Mutating a minibinder against an AbrB/MazE/SpoVT family protein

A tyrosine in a loop near the N terminus stands out on the target surface considered here, among many arginines, some acidic side chains and a few hydrophobic patches. The target is an AbrB/MazE/SpoVT family DNA-binding domain-containing protein from an Anaerolineae bacterium, or possibly one domain of it. Every structure and outcome below was computed, and none was measured in an experiment.

Target sequence: MPQIFKDGEYVYGWSKVGEGGRIAIPREAMDEYGLKERDKVIVMSGSRRSGGFAVTTPSHLRDTPLAAVLRRFPRLRTYQMPEARVVRVEGRAFCWAAIGEGNYLTLPGMTLREYGIMPGDRLLTVRASRLALGFALRGPIVDEAATQPDLEVFE

Starting binder, 86 residues: MRRRRFRRFFADFEIEVLDYLARAARGLRFLRENAGGGADSEEAIDRYSARAFRDFLDFEDELEEKYDKEYRRFRRRRFFFFRRRR

Each mutant was made from the running best, initially the starting binder, and compared with it. Mutations always refer to the binder.

With D46V, the binder was predicted to bind the target less tightly. The mutation replaced an acid in helix 2 with a small hydrophobic side chain. Neither the start nor the mutant could be placed reliably on the target, so no contacts explained the decline. The start remained the running best.

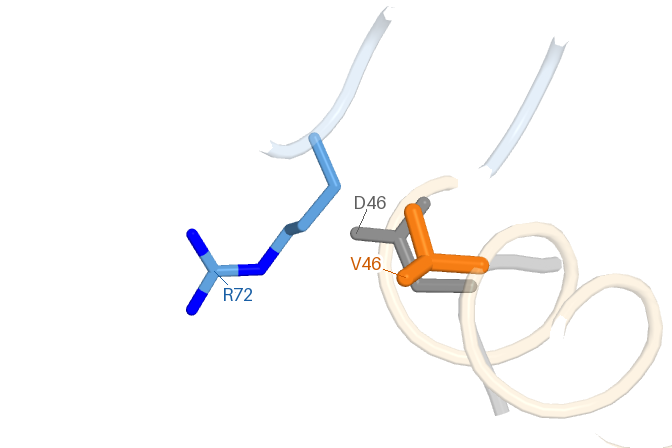
D46V near target R72, with the old binder laid onto the new pose, the old side chain gray, the new one orange and target residues blue. These views use one predicted model apiece and draw its polar contacts as dashes; the description keeps to bonds found in a majority of the models.

V17H likely favored complex formation. Where the valine design had no dependable binding position, the histidine in helix 1 now grazed the target loop at A128 and S129. A polar ring may suit that serine and its neighboring backbone better than valine, though such light contact was a thin explanation. V17H became the running best.

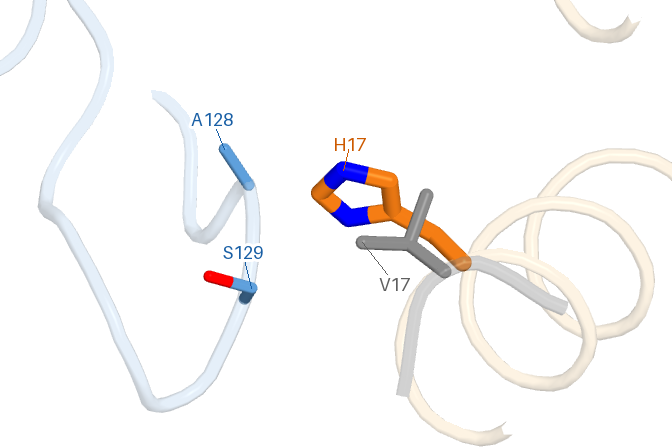
V17H with target A128 and S129.

On this prediction, A25V/R29I would make binding much weaker. In helix 1, A25 had rested against target D63, while R29 had no lasting contact. The mutant could not be docked with confidence. Valine may have crowded the aspartate, but the isoleucine could also have been responsible, and both were dropped.

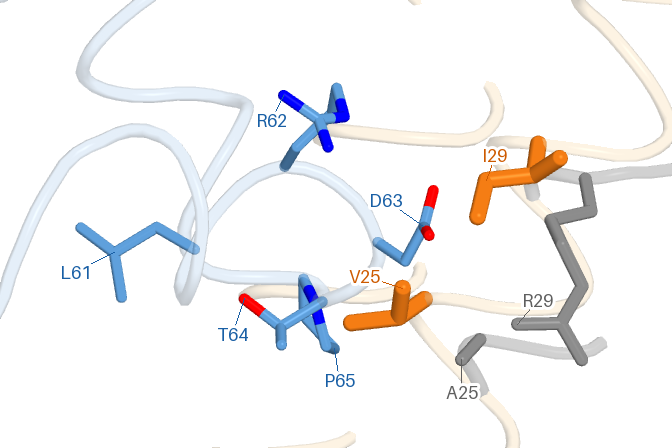
A25V/R29I laid onto the earlier design's pose, with target L61 through P65.

The R54L/F79I variant showed greatly reduced binding in the model and was discarded. Both positions lay in helix 2, where R54 had leaned on target E90 and F79 had made no consistent contact. The modelled arrangement became uncertain. Removing a positive charge beside a glutamate was a plausible cause, though this pair did not isolate it.

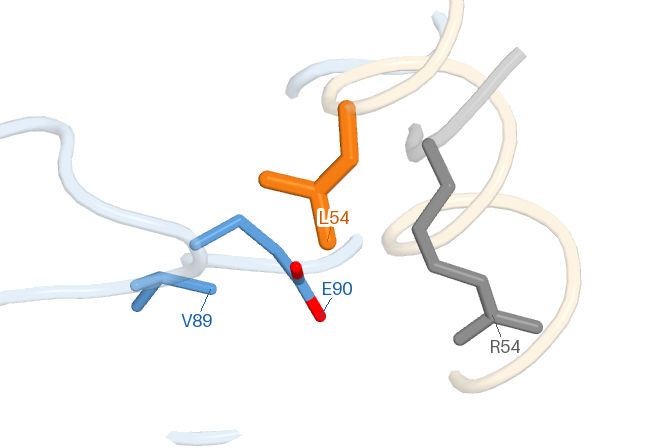
R54L laid onto the earlier design's pose, with target V89 and E90.

A11E/A50E against the running best was computed to be stronger. In helix 1, position 11 went from no regular contact to brushing target Y10. In helix 2, position 50 skimmed target A68 both before and after. These contacts explained little, although added acids may have helped an arginine-rich binder approach an arginine-rich surface. Both mutations were carried forward.

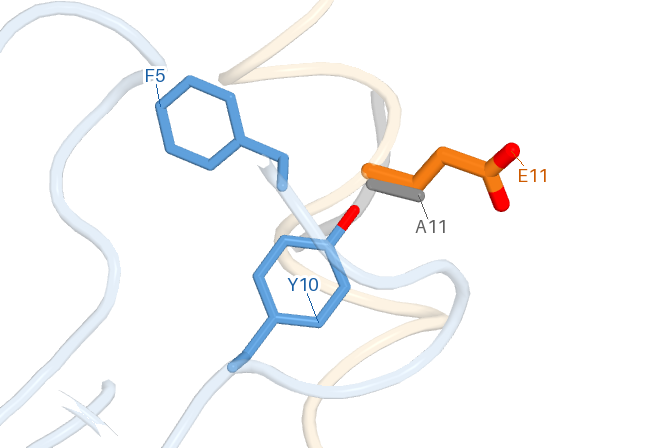
A11E with target F5 and Y10.

With E50V/F56I, the binder appeared in the prediction to bind far less tightly. E50 had been only lightly in touch with target A68, but F56, further along helix 2, had lain against target P65 and L66. No reliable complex emerged. An aromatic face covers proline and leucine well, and isoleucine may have been a poor substitute, but the mutations were not separated. Neither was kept.

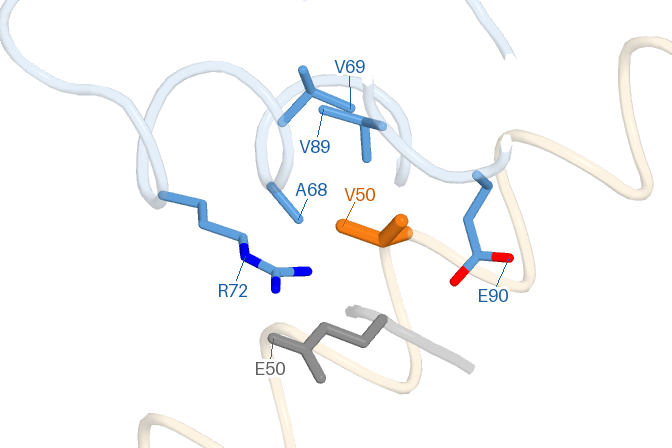
E50V with target A68, V69, R72, V89 and E90.

E50I/E65W was predicted to disfavor complex formation strongly. I50 pressed against target R72, where the glutamate had just reached A68. W65, also in helix 2, stayed against target R49 but could not make the glutamate's salt bridge, and binder I45 lost its packing on target R71. Hydrophobic bulk seemed a poor exchange for negative charge near these arginines, and the pair was set aside.

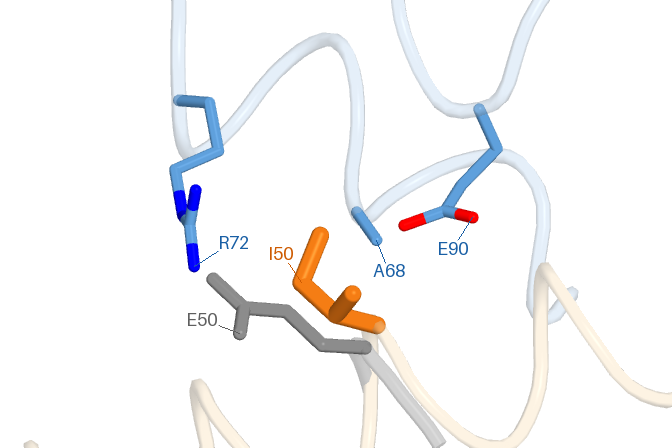
E50I with target A68, R72 and E90.

E42A/D61E would, on this prediction, weaken binding greatly. In helix 2, E42 had formed a salt bridge with target R71, and D61 had made glancing contact with target R49. The mutant had no trustworthy placement and was dropped. Alanine could not preserve the bridge, but the longer acid at 61 might also have mattered.

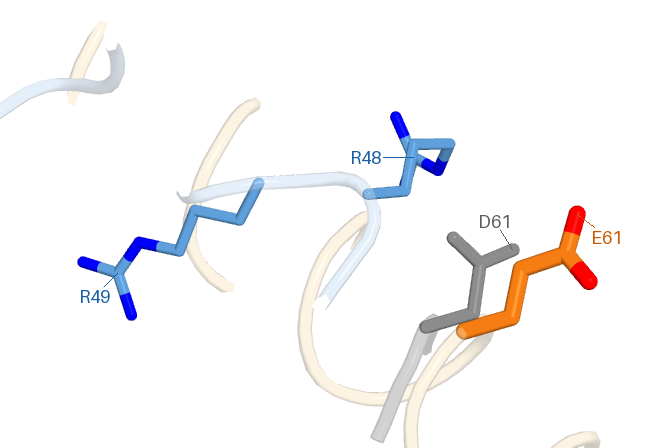
D61E with target R48 and R49.

The D61E variant on its own showed reduced predicted binding. The glutamate reached a salt bridge with target R48, in place of the aspartate's faint contact with R49, and binder D68 paired with R49. However, the binder shifted, taking its I45 off target R71 and its E60 off target S47. The new bridges apparently did not repay that movement, and D61 stayed. The decline was smaller than with the double mutant, suggesting that E42A had added harm.

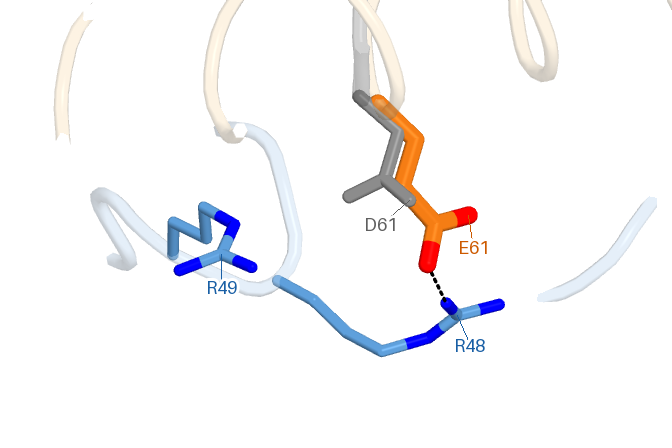
D61E with target R48 and R49.

R3A against the running best came out roughly equivalent in predicted binding. This arginine in the binder's N-terminal loop had only brushed target G8, and alanine made no persistent contact. Binder D68 gained a salt bridge with target R49, with no evident benefit. The arginine seemed dispensable, but the running best was left as it was.

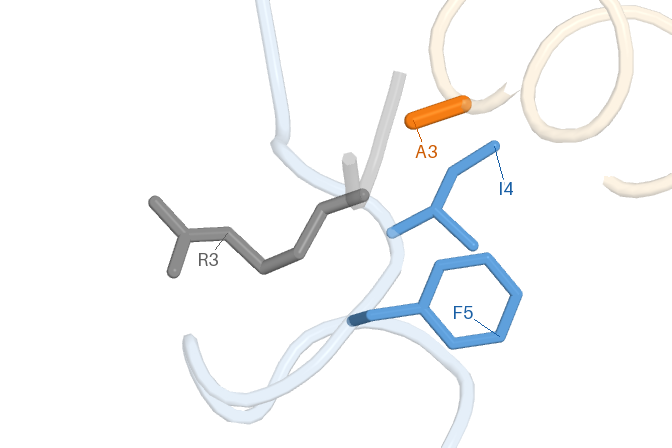
R3A near target I4 and F5, with the old binder laid onto the new pose.

With S49R/A52Q, the binder was expected to bind less tightly. In helix 2, S49 had sat against target A68, whereas the new arginine lay against target R71, bringing like charges together. Q52 made fuller contact with target P65 than alanine had, and binder D68 paired with target R49. Yet binder E42 and I45 both lost hold of R71, and binder F53 left P65. Repulsion and crowding were plausible causes, and the pair was discarded.

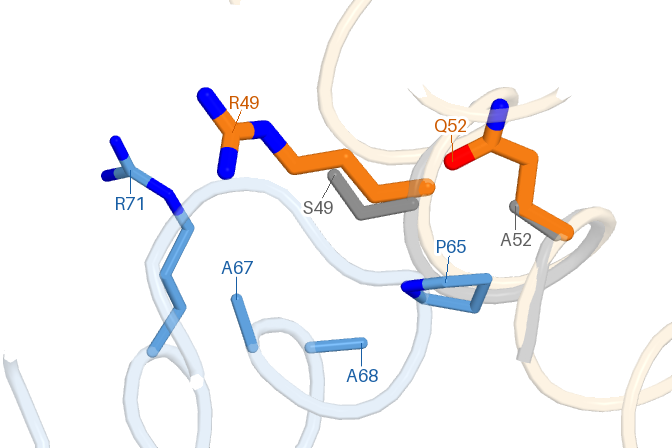
S49R/A52Q with target P65, A67, A68 and R71.

I15R/L18D likely favored complex formation. Neither original helix 1 residue had engaged the target consistently, and R15 did not either. D18, however, settled against target R130 and formed a salt bridge. Elsewhere, binder F6 met target I4, R29 met target D63, and R75 paired with target D143. The acid facing R130 was the most direct explanation, though it was not tested alone. Both mutations entered the running best.

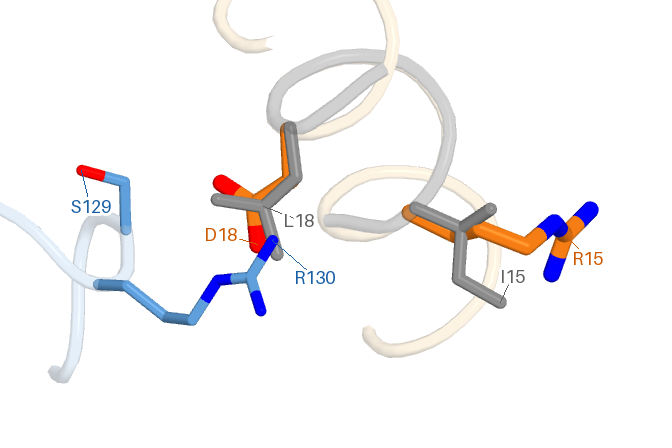
I15R/L18D with target S129 and R130.

On this prediction, Y71I would make binding stronger. The helix 2 tyrosine had touched target P140, D143 and E144, hydrogen bonding to E144. Isoleucine gave up the acids and nestled against P140 and I141. In helix 1, R7 gained contact with target Y10, and F10 with target V11 and V126. A compact hydrophobic side chain may have seated the binder better, enough to offset the loss of its F6 from target I4, E64 from target R49 and R75 from target D143. Y71I was kept.

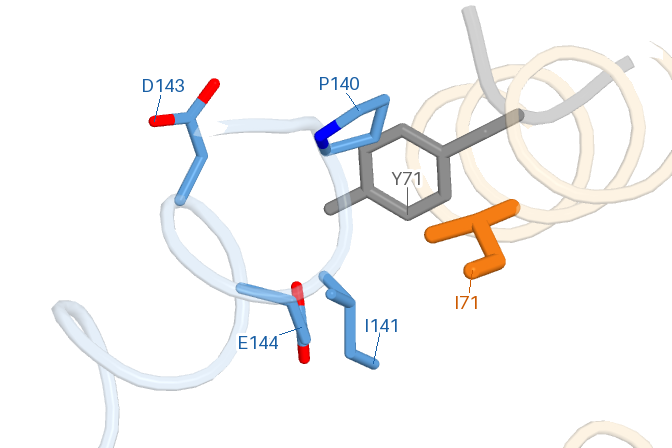
Y71I with target P140, I141, D143 and E144.

The R4K/L21Y variant showed sharply reduced binding in the model. Position 4 of helix 1 had no stable contact with either side chain. Further along that helix, L21 had fitted against target T64 and L131, and tyrosine added P65. Binder E14 gained contact with target R127 and a hydrogen bond to the R130 backbone, and binder Y20 reached P65, but binder L28 came away from T64. The larger ring may have displaced the helix despite these extra contacts. Neither mutation was retained.

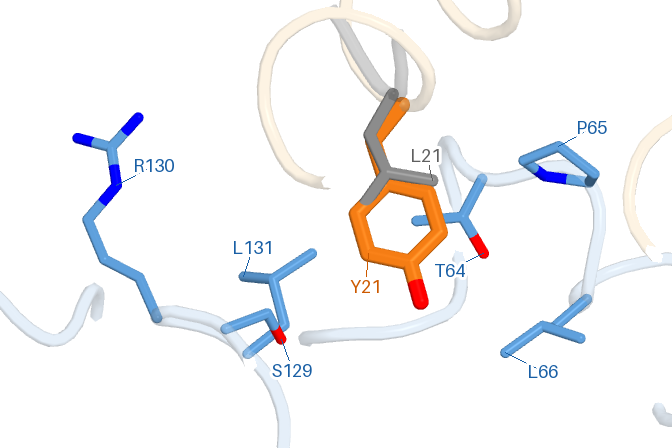
L21Y with target T64, P65, L66, S129, R130 and L131.

A25L against the running best was predicted to be much weaker. Like alanine, leucine lay against target D63, and binder E14 gained a hydrogen bond to the backbone of target R130. Earlier in helix 1, however, R7 lost target Y10, F10 lost target V126 and F13 lost target A128. Together with A25V/R29I, this suggested that a larger side chain at 25 pushes the helix out of place. The alanine stayed.

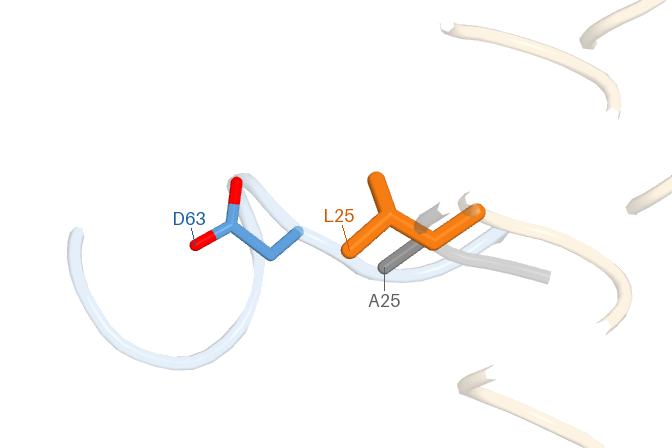
A25L with target D63.

With R3L/L57K, the binder appeared to bind far less tightly in the computation. R3 had merely skimmed target E9, while L57 in helix 2 had packed against target E90 and R92. The mutant's position on the target was uncertain. Since R3A had been tolerated, suspicion fell on the lysine, which replaced hydrophobic packing with a positive charge near R92, though leucine at 3 was never tested alone. Both were dropped.

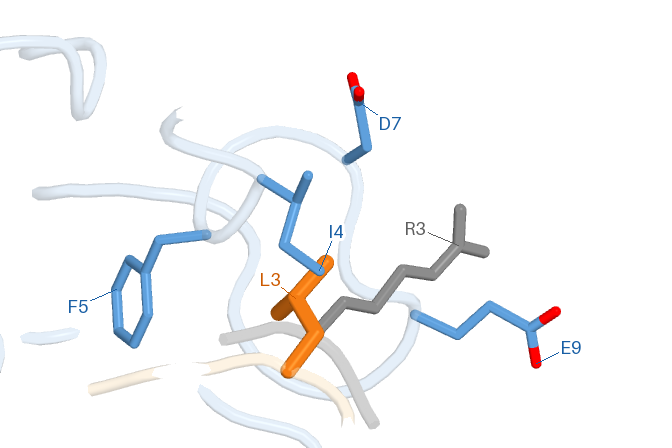
R3L laid onto the earlier design's pose, with target I4, F5, D7 and E9.

R54N likely disfavored complex formation, and by a wide margin. R54 by now formed a salt bridge with target E90, whereas asparagine only touched it. Binder E50 ended up close to the like-charged E90, and binder L28, S49 and F53 lost contact with target T64, A68 and P65, respectively. The arginine probably both anchored helix 2 and offset neighboring acids, which also fitted the R54L/F79I result. R54 was retained.

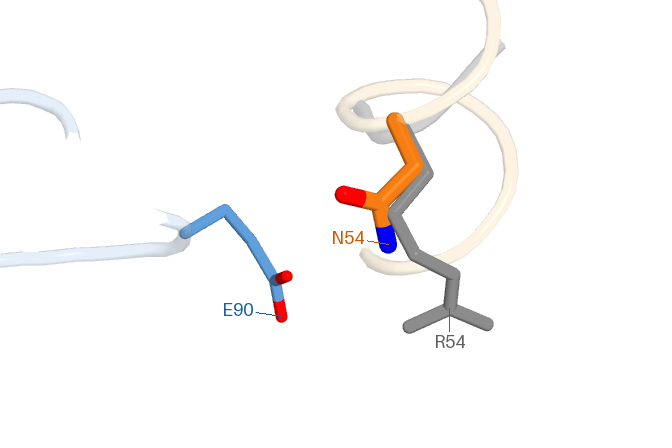
R54N with target E90.

R3A/F53L would make binding stronger, according to the prediction. Alanine gave up the arginine's slight contact with target E9. In helix 2, F53 had spread across target P65, L66, V69, V89, E90 and F94, while leucine covered a narrower patch of L66, A68, V69 and E90. Binder M1 reached target V11, and binder D61 and D68 formed salt bridges with target R92 and R49, respectively. Binder F10, S49 and A52 lost target V126, A68 and P65, respectively. R3A had been neutral in an earlier design, so the smaller leucine probably drove the gain, perhaps by letting the helix settle. Both were kept.

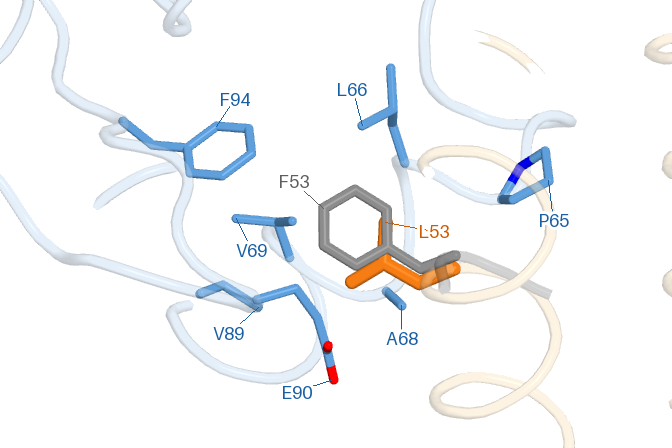
F53L with target P65, L66, A68, V69, V89, E90 and F94.

That mutant was the best design overall, carrying R3A, A11E, I15R, V17H, L18D, A50E, F53L and Y71I. It was predicted to bind far better than the start, with a confidently modelled interface.

Final binder: MRARRFRRFFEDFEREHDDYLARAARGLRFLRENAGGGADSEEAIDRYSERALRDFLDFEDELEEKYDKEIRRFRRRRFFFFRRRR

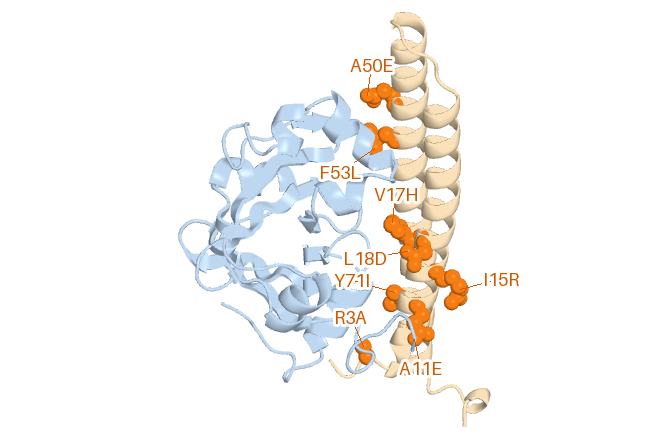
The whole final complex, with the target pale blue, the binder pale orange and side chains that differ from the start shown as orange spheres.

For this target, the predictions favored hydrophobic side chains of well-matched size. Binder L53 and F56 covered the patch around target P65, L66 and V69, with L57 alongside on target E90 and R92. Binder I71 met target P140, L21 met target T64 and L131, and M1, F6 and F10 gathered around target V11 and I141. Position 17 did better with histidine than valine beside target S129, and position 25 did best as alanine.

Around these, the predictions favored complementary charges. In the final model, binder E14 and D18 paired with target R127 and R130, E42 and D46 with R71, E50 with R72, D61 with R48 and R92, and D68 with R49. Binder arginines answered the target's acids, with R54 at E90, R32 at D63, and R5, R75 and R78 at E144. Target Y10 was surrounded by binder R7, F10, E11 and E14.

The clearest things to avoid, because each was tested alone, were losing the arginine at 54, enlarging 25, lengthening the acid at 61 and replacing D46 with valine. Paired mutants also cautioned against a bulky ring at 21, positive charge at 49 or 57, and stripping acids from 42, 50 or 65. Added contacts did not guarantee better predicted binding, especially when they came at the cost of packing elsewhere.